# Substitutions in a minibinder against a cubilin CUB domain

The target is a CUB domain of human cubilin: CGGVFNFSSGIITSPAYSYADYPNDMHCLYTITVSDDKVIELKFSDFDVVPSTSCSHDYLAIYDGANTSDPLLGKFCGSKRPPNVKSSNNSMLLVFKTDSFQTAKGWKMSFRQT

The starting binder, and first template, is: NKARRRFYRALKKALGIDKKEFLKDNPKFLLKILGSSIEVKREYIRKFQEIYKEYLRNGGEYDEEIDRKLRKYVSFLQKEIEYLKNQ

Here is the predicted structure of the unmutated complex.
């Protein structure tokens, strides 16, 4: 799971989206890189990730840069669509982690350089 | 609320677990299933997961205590399955 996305725009989904729930025990990394002088904007069209206190179990975490040491832009779980997320530079890392307890529909997002 | 009542009714119907038993720190049903087969333990896990998914789909509000208890029971059963597989 995961991938490297070196495009000006695209669509990313959780594993098995929309024909099945996302699997348990996933740790998927998605790297988006756009043109050097551009930034990245994410828009969610669907989001359903098992809720937990502080998203401590299943979550989608979004970092402003290519590493988990870069600033966290947001960490999301539950069934409410996240707001649009915008990077400060030309790269973004998404981390989708799931535990062994429960599954849900997953998520679908588009990204574009701007 | 209605979603919680449905949740507890589903637990009782599918697994024979009432609300009092579900909320205990050391519920008797876990002791009963310790001696059961891996397949019976998997069936309990599947039913817990199905019942909780239905609760959330039917507009059940996130309840930290229900979530914590379900995770505890599923984790207990998963650990017992792994133990038996490694014997």
């Amino acid at each position: 799971c995961g991938g490297v996305f070196n495009f000006s725009s695209g669509i990313i989904t959780s594993p098995a989206y929309s024909y099945a729930d996302y699997p348990n025990d996933m740790h998927c990394l998605y790297t988006i890189t756009v043109s050097d002088d551009k930034v990245i904007e994410l828009k969610f069209s669907d989001f359903d990730v098992v809720p937990s206190t502080s998203c401590s179990h299943d979550y989608l975490a979004i970092y402003d840069g290519a590493n988990t040491s870069d600033p966290l832009l947001g960490k999301f779980c539950g069934s409410k669509r996240p707001p649009n997320v915008k990077s400060s530079n030309n790269s973004m890392l998404l981390v989708f982690k799931t535990d062994s307890f429960q599954t849900a529909k997953g998520w679908k997002m588009s990204f574009r350089q701007t | 609320n209605k979603a919680r009542r449905r949740f507890y009714r589903a637990l009782k119907k599918a697994l024979g677990i009432d609300k009092k038993e579900f909320l205990k720190d050391n519920p008797k049903f876990l002791l009963k299933i310790l001696g059961s087969s891996i397949e019976v333990k998997r069936e309990y896990i599947r039913k817990f997961q199905e019942i909780y998914k239905e609760y959330l789909r039917n507009g059940g509000e996130y309840d930290e205590e229900i979530d914590r208890k379900l995770r505890k029971y599923v984790s207990f059963l998963q650990k017992e399955i792994e133990y038996l597989k490694n014997q």

All structures and outcomes here are computed predictions about the interface, not measurements.

## Helices 4 and 5 and the loop between them

Binder K53 forms a salt bridge with target D21, lies against Q102 and hydrogen-bonds to T103, while binder V74 touches target F101. How does the K53N, V74Y mutant fare against the target compared with the template?

Result: It is predicted to fare far worse, so the template stays. The mutant cannot be placed reliably on the target. A short, neutral asparagine probably cannot replace lysine's reach and charge, though either substitution could be responsible.

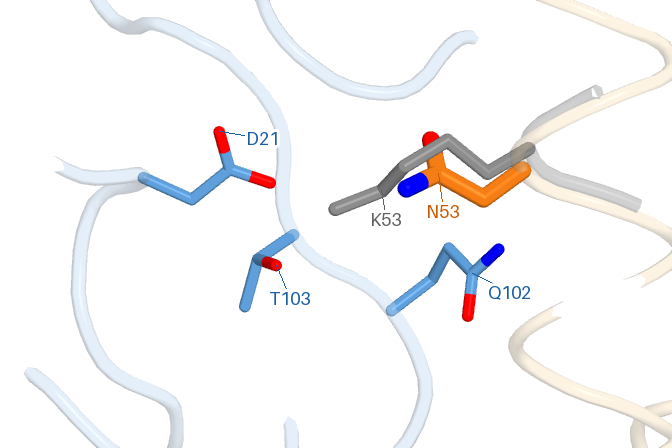
K53N with target D21, Q102 and T103, showing the old side chain in gray, the new one in orange and target residues in blue. Throughout, dashed lines are the polar contacts of just the one model drawn; the description keeps to bonds found in a majority of the models.

Binder Y62, in the loop, rests on target P51 and S52 and hydrogen-bonds to T53. Binder A3 has no steady contact. What is the predicted binding consequence of A3P with Y62F?

Result: Improvement, and this mutant becomes the template. F62 loses the hydrogen bonds but lies against target P51, S52 and T53, while P3 stays out of contact. The ring seems to matter more than its hydroxyl, although the two substitutions are not tested separately.

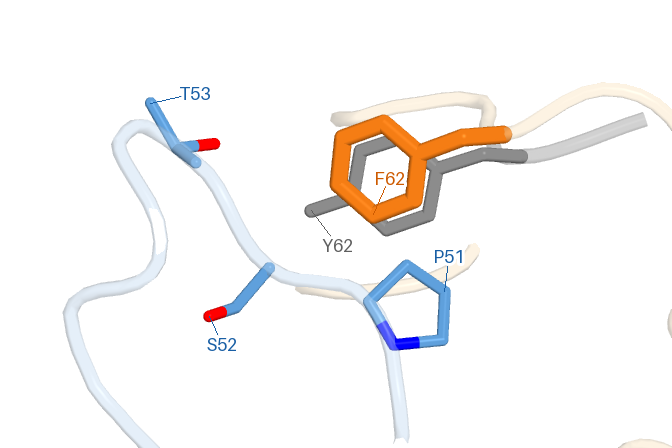
Y62F with target P51, S52 and T53.

Binder V74, on helix 5, touches target F101, whereas binder R4 and K41 make no lasting contact. Will the target be bound less tightly after R4K, K41L and V74Y?

Result: No, slightly more tightly in the prediction, and all three carry forward. Y74 keeps the F101 contact and hydrogen-bonds to the side chain and backbone of target S100. Binder Q49 and K53 pick up packing, while L70 eases off target F101 and Q78 loses its bond to the S100 backbone. This trade may explain the small gain. With tyrosine tolerated here, K53N looks the likelier cause of the earlier decline.

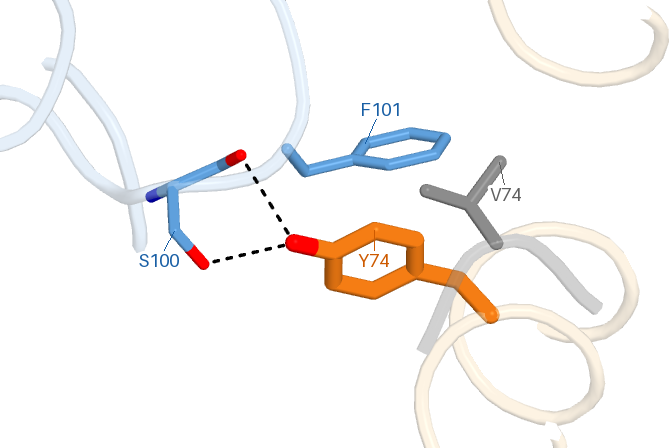
V74Y with target S100 and F101.

Binder P27 and F48, on helices 3 and 4, have no steady target partner. How do P27K and F48L affect the thermodynamic favourability of binding?

Result: It is predicted to be about the same, and neither is kept. The new residues also stay off the target. Binder Q49 loses its packing against target F101, and Y74 one bond to target S100, at no evident cost.

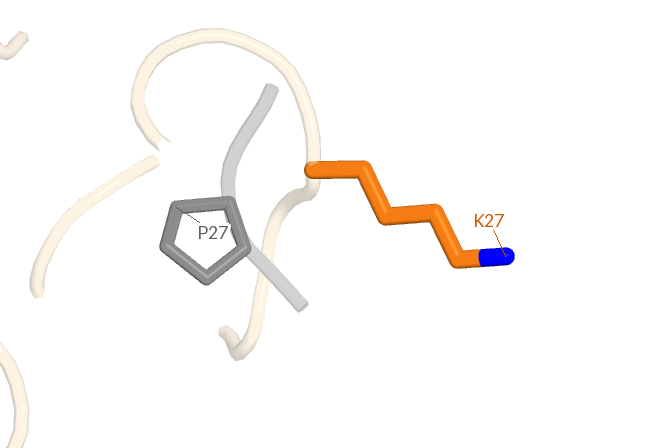
P27K, with the old binder overlaid on the new pose and no target residue near enough to draw.

## Around target F101, D21 and P51

Binder K53 links target D21, Q102 and T103, and binder Y74 engages target S100 and F101. Briefly: K53R with Y74I, and binding?

Result: The pair greatly impairs predicted binding and is dropped. R53 keeps only the D21 salt bridge, and I74 only the F101 contact. Binder L70 regains target F101 and R71 bonds to target H57, but these gains apparently cannot replace the lost hydrogen bonds to T103 and S100.

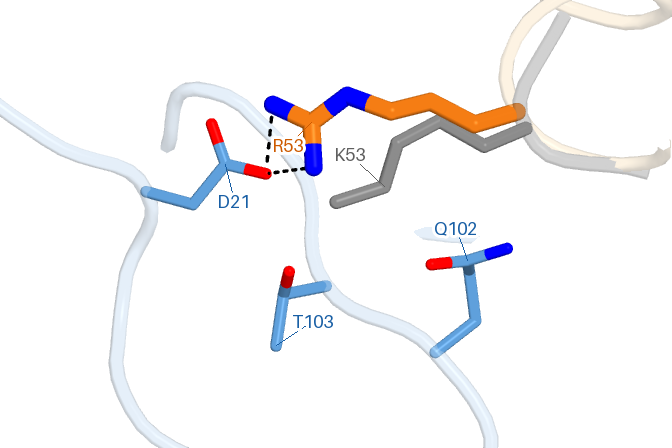
K53R with target D21, Q102 and T103.

Binder R57 pairs with target D21, and binder L70 grazes target F101. Binder R71 lies against target H57 and F101 and forms a salt bridge with D99. How does the R57K, L70W, R71Y mutant fare?

Result: It is predicted to fare far worse, with no dependable bound arrangement, and the template stands. Tyrosine lacks the charge to pair with D99, and two new rings may crowd F101.

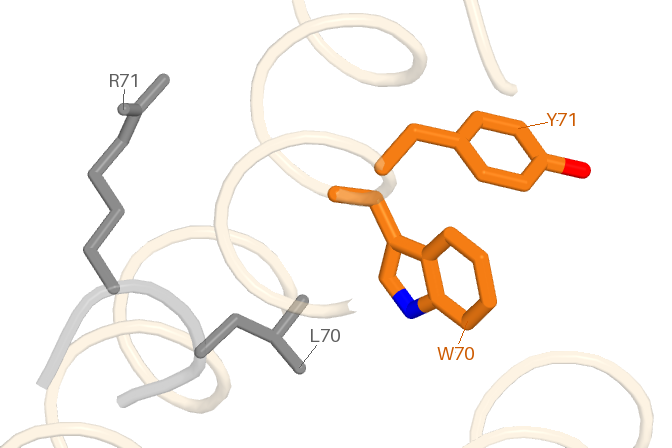
R71Y and L70W, with the old binder overlaid on the new pose and no target residue within drawing range.

Binder Y52 and R71 both touch target F101, and R71 also reaches target H57 and D99. What is the predicted binding consequence of Y52L with R71Y?

Result: Decline, and a large one, so both are discarded. No convincing complex emerges. A second setback involving R71Y suggests that the D99 salt bridge matters, but losing the aromatic ring of Y52 could also contribute.

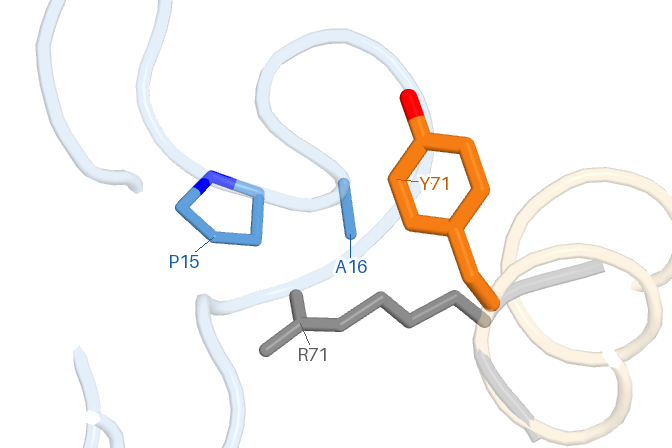
R71Y with target P15 and A16, the old binder overlaid on the new pose.

Binder F62 covers target P51 and S52, which binder D67 only brushes. Will the target be bound less tightly after F62N and D67M?

Result: Yes, far less tightly by prediction, and the template is unchanged. The mutant's position is too uncertain to assign contacts. Aromatic rings stack well on proline, so a small, polar asparagine plausibly leaves P51 without a good partner.

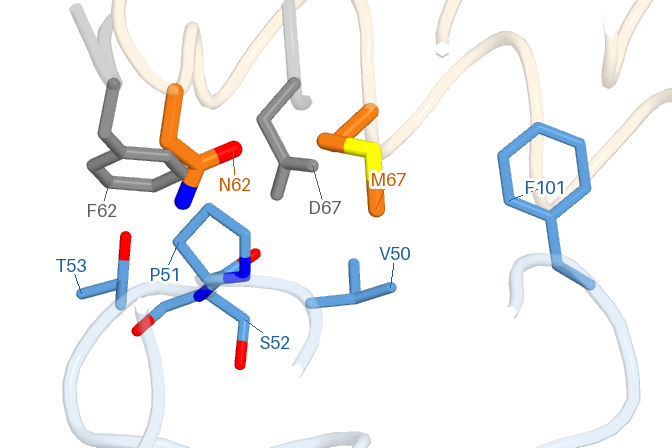
F62N and D67M with target V50, P51, S52, T53 and F101.

Binder Y74 bonds to target S100 and touches F101, while binder E21, F29 and I38 have no stable contacts. How do E21L, F29Y, I38V and Y74V affect the favourability of binding?

Result: Computed favourability falls sharply, and none is kept. V74 still touches F101 but cannot bond to S100, and the other three remain out of contact. Binder Q49 loses its F101 packing, while R57 gains a salt bridge to target D48. Losing tyrosine is the most visible explanation, but the fall exceeds the slight gain that accompanied its arrival, so the other substitutions may share the blame.

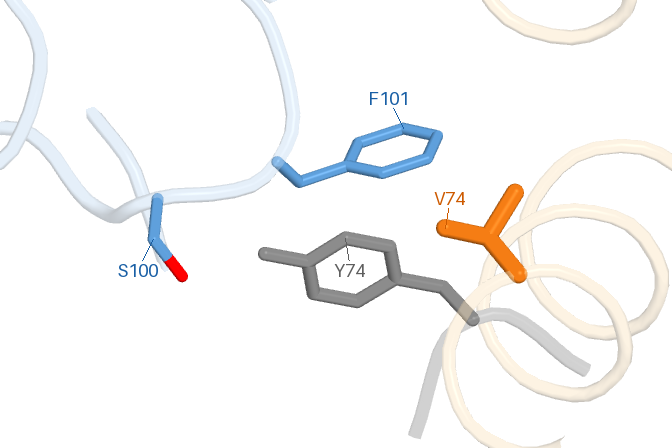
Y74V with target S100 and F101.

Binder K53 holds target D21, Q102 and T103, and binder Y74 spans target S100 and F101. Briefly: K53T with Y74W, and binding?

Result: Predicted binding is severely impaired, with no trustworthy placement, so the template stays. Threonine is uncharged and probably too short to reach D21. Tryptophan is aromatic, but its larger ring and missing hydroxyl may suit S100 poorly.

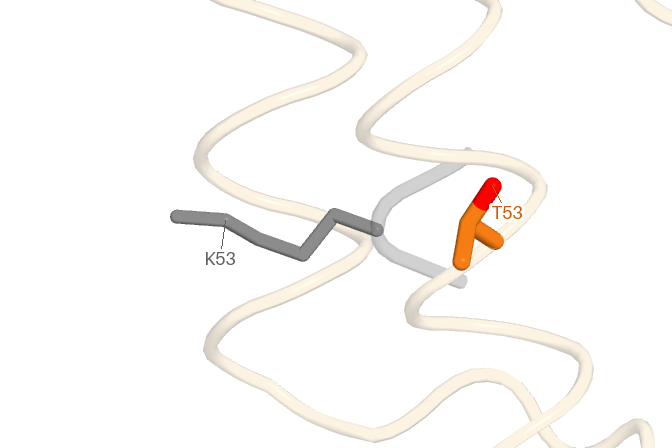
K53T, with the old binder overlaid on the new pose and no target residue close enough to show.

Binder Y52 and Y74 touch target F101, with Y74 also bonding to S100. Binder E64 hydrogen-bonds to target T53, and binder D67 skims target P51 and S52. How does the Y52S, E64Q, D67L, Y74F mutant fare?

Result: It is predicted to fare far worse and is set aside. Its contacts cannot be resolved. Serine removes a ring beside F101 and phenylalanine removes a hydroxyl beside S100. Both are plausible costs, but none of the four substitutions can be singled out.

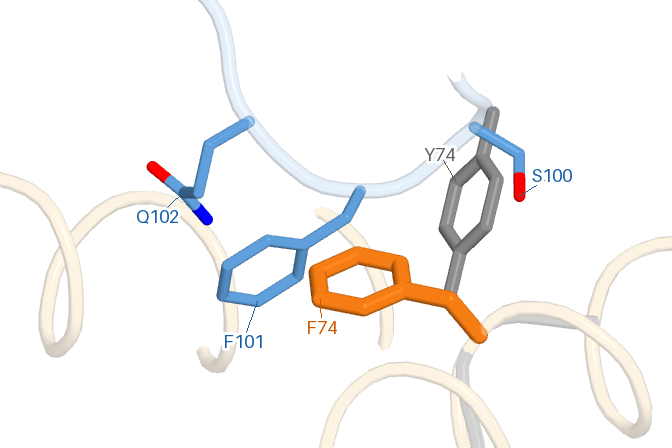
Y74F with target S100, F101 and Q102, the old binder overlaid on the new pose.

Binder R57 forms a salt bridge with target D21, and binder L70 only just reaches target F101. What is the predicted binding consequence of R57H with L70Y?

Result: Decline, a steep one, and neither is adopted. The mutant finds no clear seat on the target. Histidine is shorter than arginine and mostly neutral, so it probably serves D21 poorly. Tyrosine, like tryptophan earlier, may be too bulky at position 70.

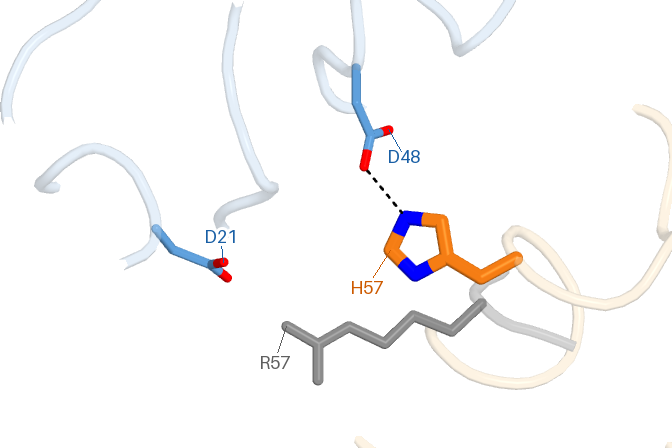
R57H with target D21 and D48.

## Facing target loops P51–H57 and D99–T103

Binder D67 lightly touches target P51 and S52, while binder D25, L34 and E61 have no steady contacts. Will the target be bound less tightly after D25K, L34N, E61T and D67E?

Result: Yes, modelled binding is far weaker, and the template stands. The longer E67 lies against target S52 and bonds to T53, and the other three stay clear. However, binder K53 loses target Q102 and T103, and binder Q49 shifts its packing from F101 to Q102. The new contacts may come at the expense of better ones, or the polar L34N may disturb the binder's fold.

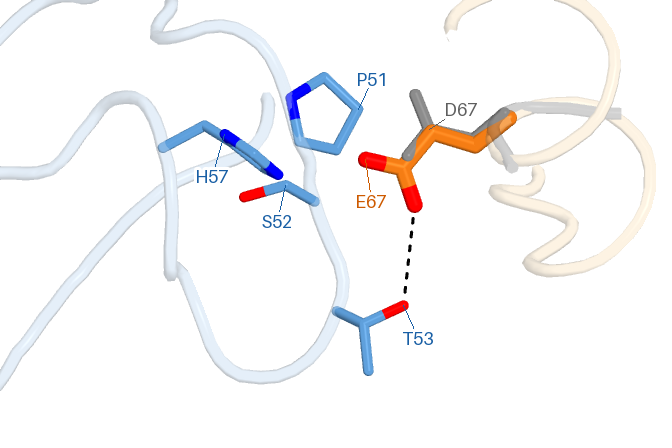
D67E with target P51, S52, T53 and H57.

Binder K53 contacts target D21, Q102 and T103, binder D67 grazes target P51 and S52, and binder K20 and N26 lack steady partners. How do K20T, N26D, K53R and D67E affect the favourability of binding?

Result: It is predicted to drop a long way, so all four are rejected. E67 touches S52, while R53 again keeps only D21. Binder Y52 and L70 gain packing, but Q49 and E64 lose some, and Y74 loses a bond to target S100. The repeated pattern suggests that positive charge alone is not enough at position 53.

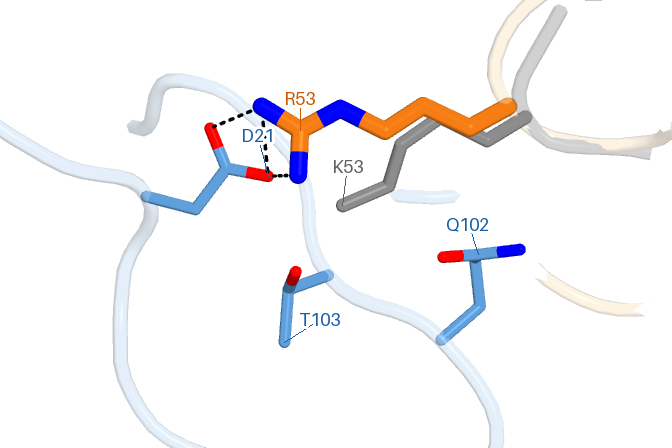
K53R with target D21, Q102 and T103.

Binder Q49 lies against target F101, hydrogen-bonds to its backbone, and uses its own backbone to bond to target Q102. Binder F62 rests on target P51 and S52, which binder D67 brushes. Briefly: Q49Y, F62R and D67Q, and binding?

Result: They strongly impair predicted binding, leaving no credible complex, and the template stays. Tyrosine may not reproduce the hydrogen bonding of glutamine's amide, and arginine, like asparagine earlier, takes away the ring facing P51.

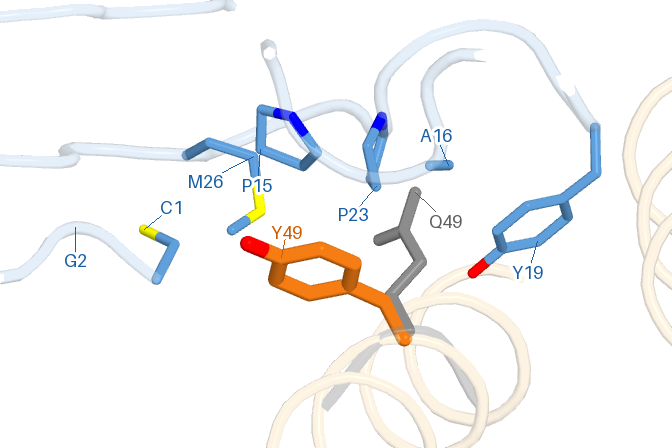
Q49Y with target C1, G2, P15, A16, Y19, P23 and M26, the old binder overlaid on the new pose.

Binder L70 makes only glancing contact with target F101, and binder K2, P27 and E54 have no lasting contacts. How does the K2L, P27K, E54N, L70I mutant fare against the template?

Result: It is predicted to fare better, and all four carry forward. I70 sits against F101, while the other three stay off the target. Isoleucine branches closer to the backbone and may meet the ring better without adding bulk, although its contribution is not isolated.

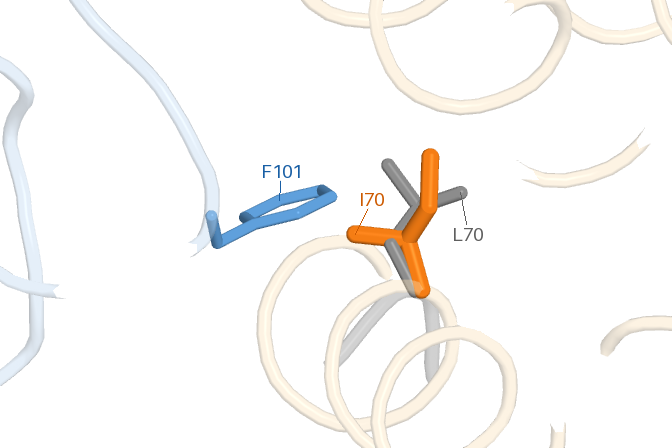
L70I with target F101.

## The whole interface

This last mutant is the best design overall, carrying K2L, A3P, R4K, P27K, K41L, E54N, Y62F, L70I and V74Y. It is predicted to bind far better than the start, with moderate confidence in the modelled interface.

Its sequence is: NLPKRRFYRALKKALGIDKKEFLKDNKKFLLKILGSSIEVLREYIRKFQEIYKNYLRNGGEFDEEIDRKIRKYYSFLQKEIEYLKNQ

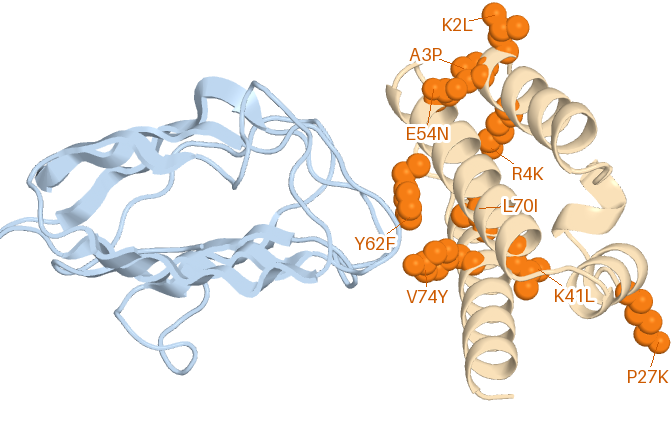
The whole final complex, with the target in pale blue, the binder in pale orange and side chains that differ from the start as orange spheres.

The predictions favor a binder that surrounds target F101 with Q49, an aromatic Y52, a compact hydrophobic I70, R71 and Y74. Several of these also make polar contacts: Q49 with the target backbone, R71 with target D99, and Y74 with target S100. Target D21 is best served by long, positive side chains at binder positions 53 and 57, with lysine at 53 also reaching target Q102 and T103. Target P51 suits binder L56 and an aromatic ring at 62, while binder E64 bonds to target T53.

Because every mutant combines substitutions, the preferences at single positions remain inferences. The predictions favor keeping Q49, K53, R57, D67, R71 and Y74, and they argue against removing the rings at 52 and 62, placing a bulky aromatic at 70, or assuming that similar residues such as lysine and arginine are interchangeable.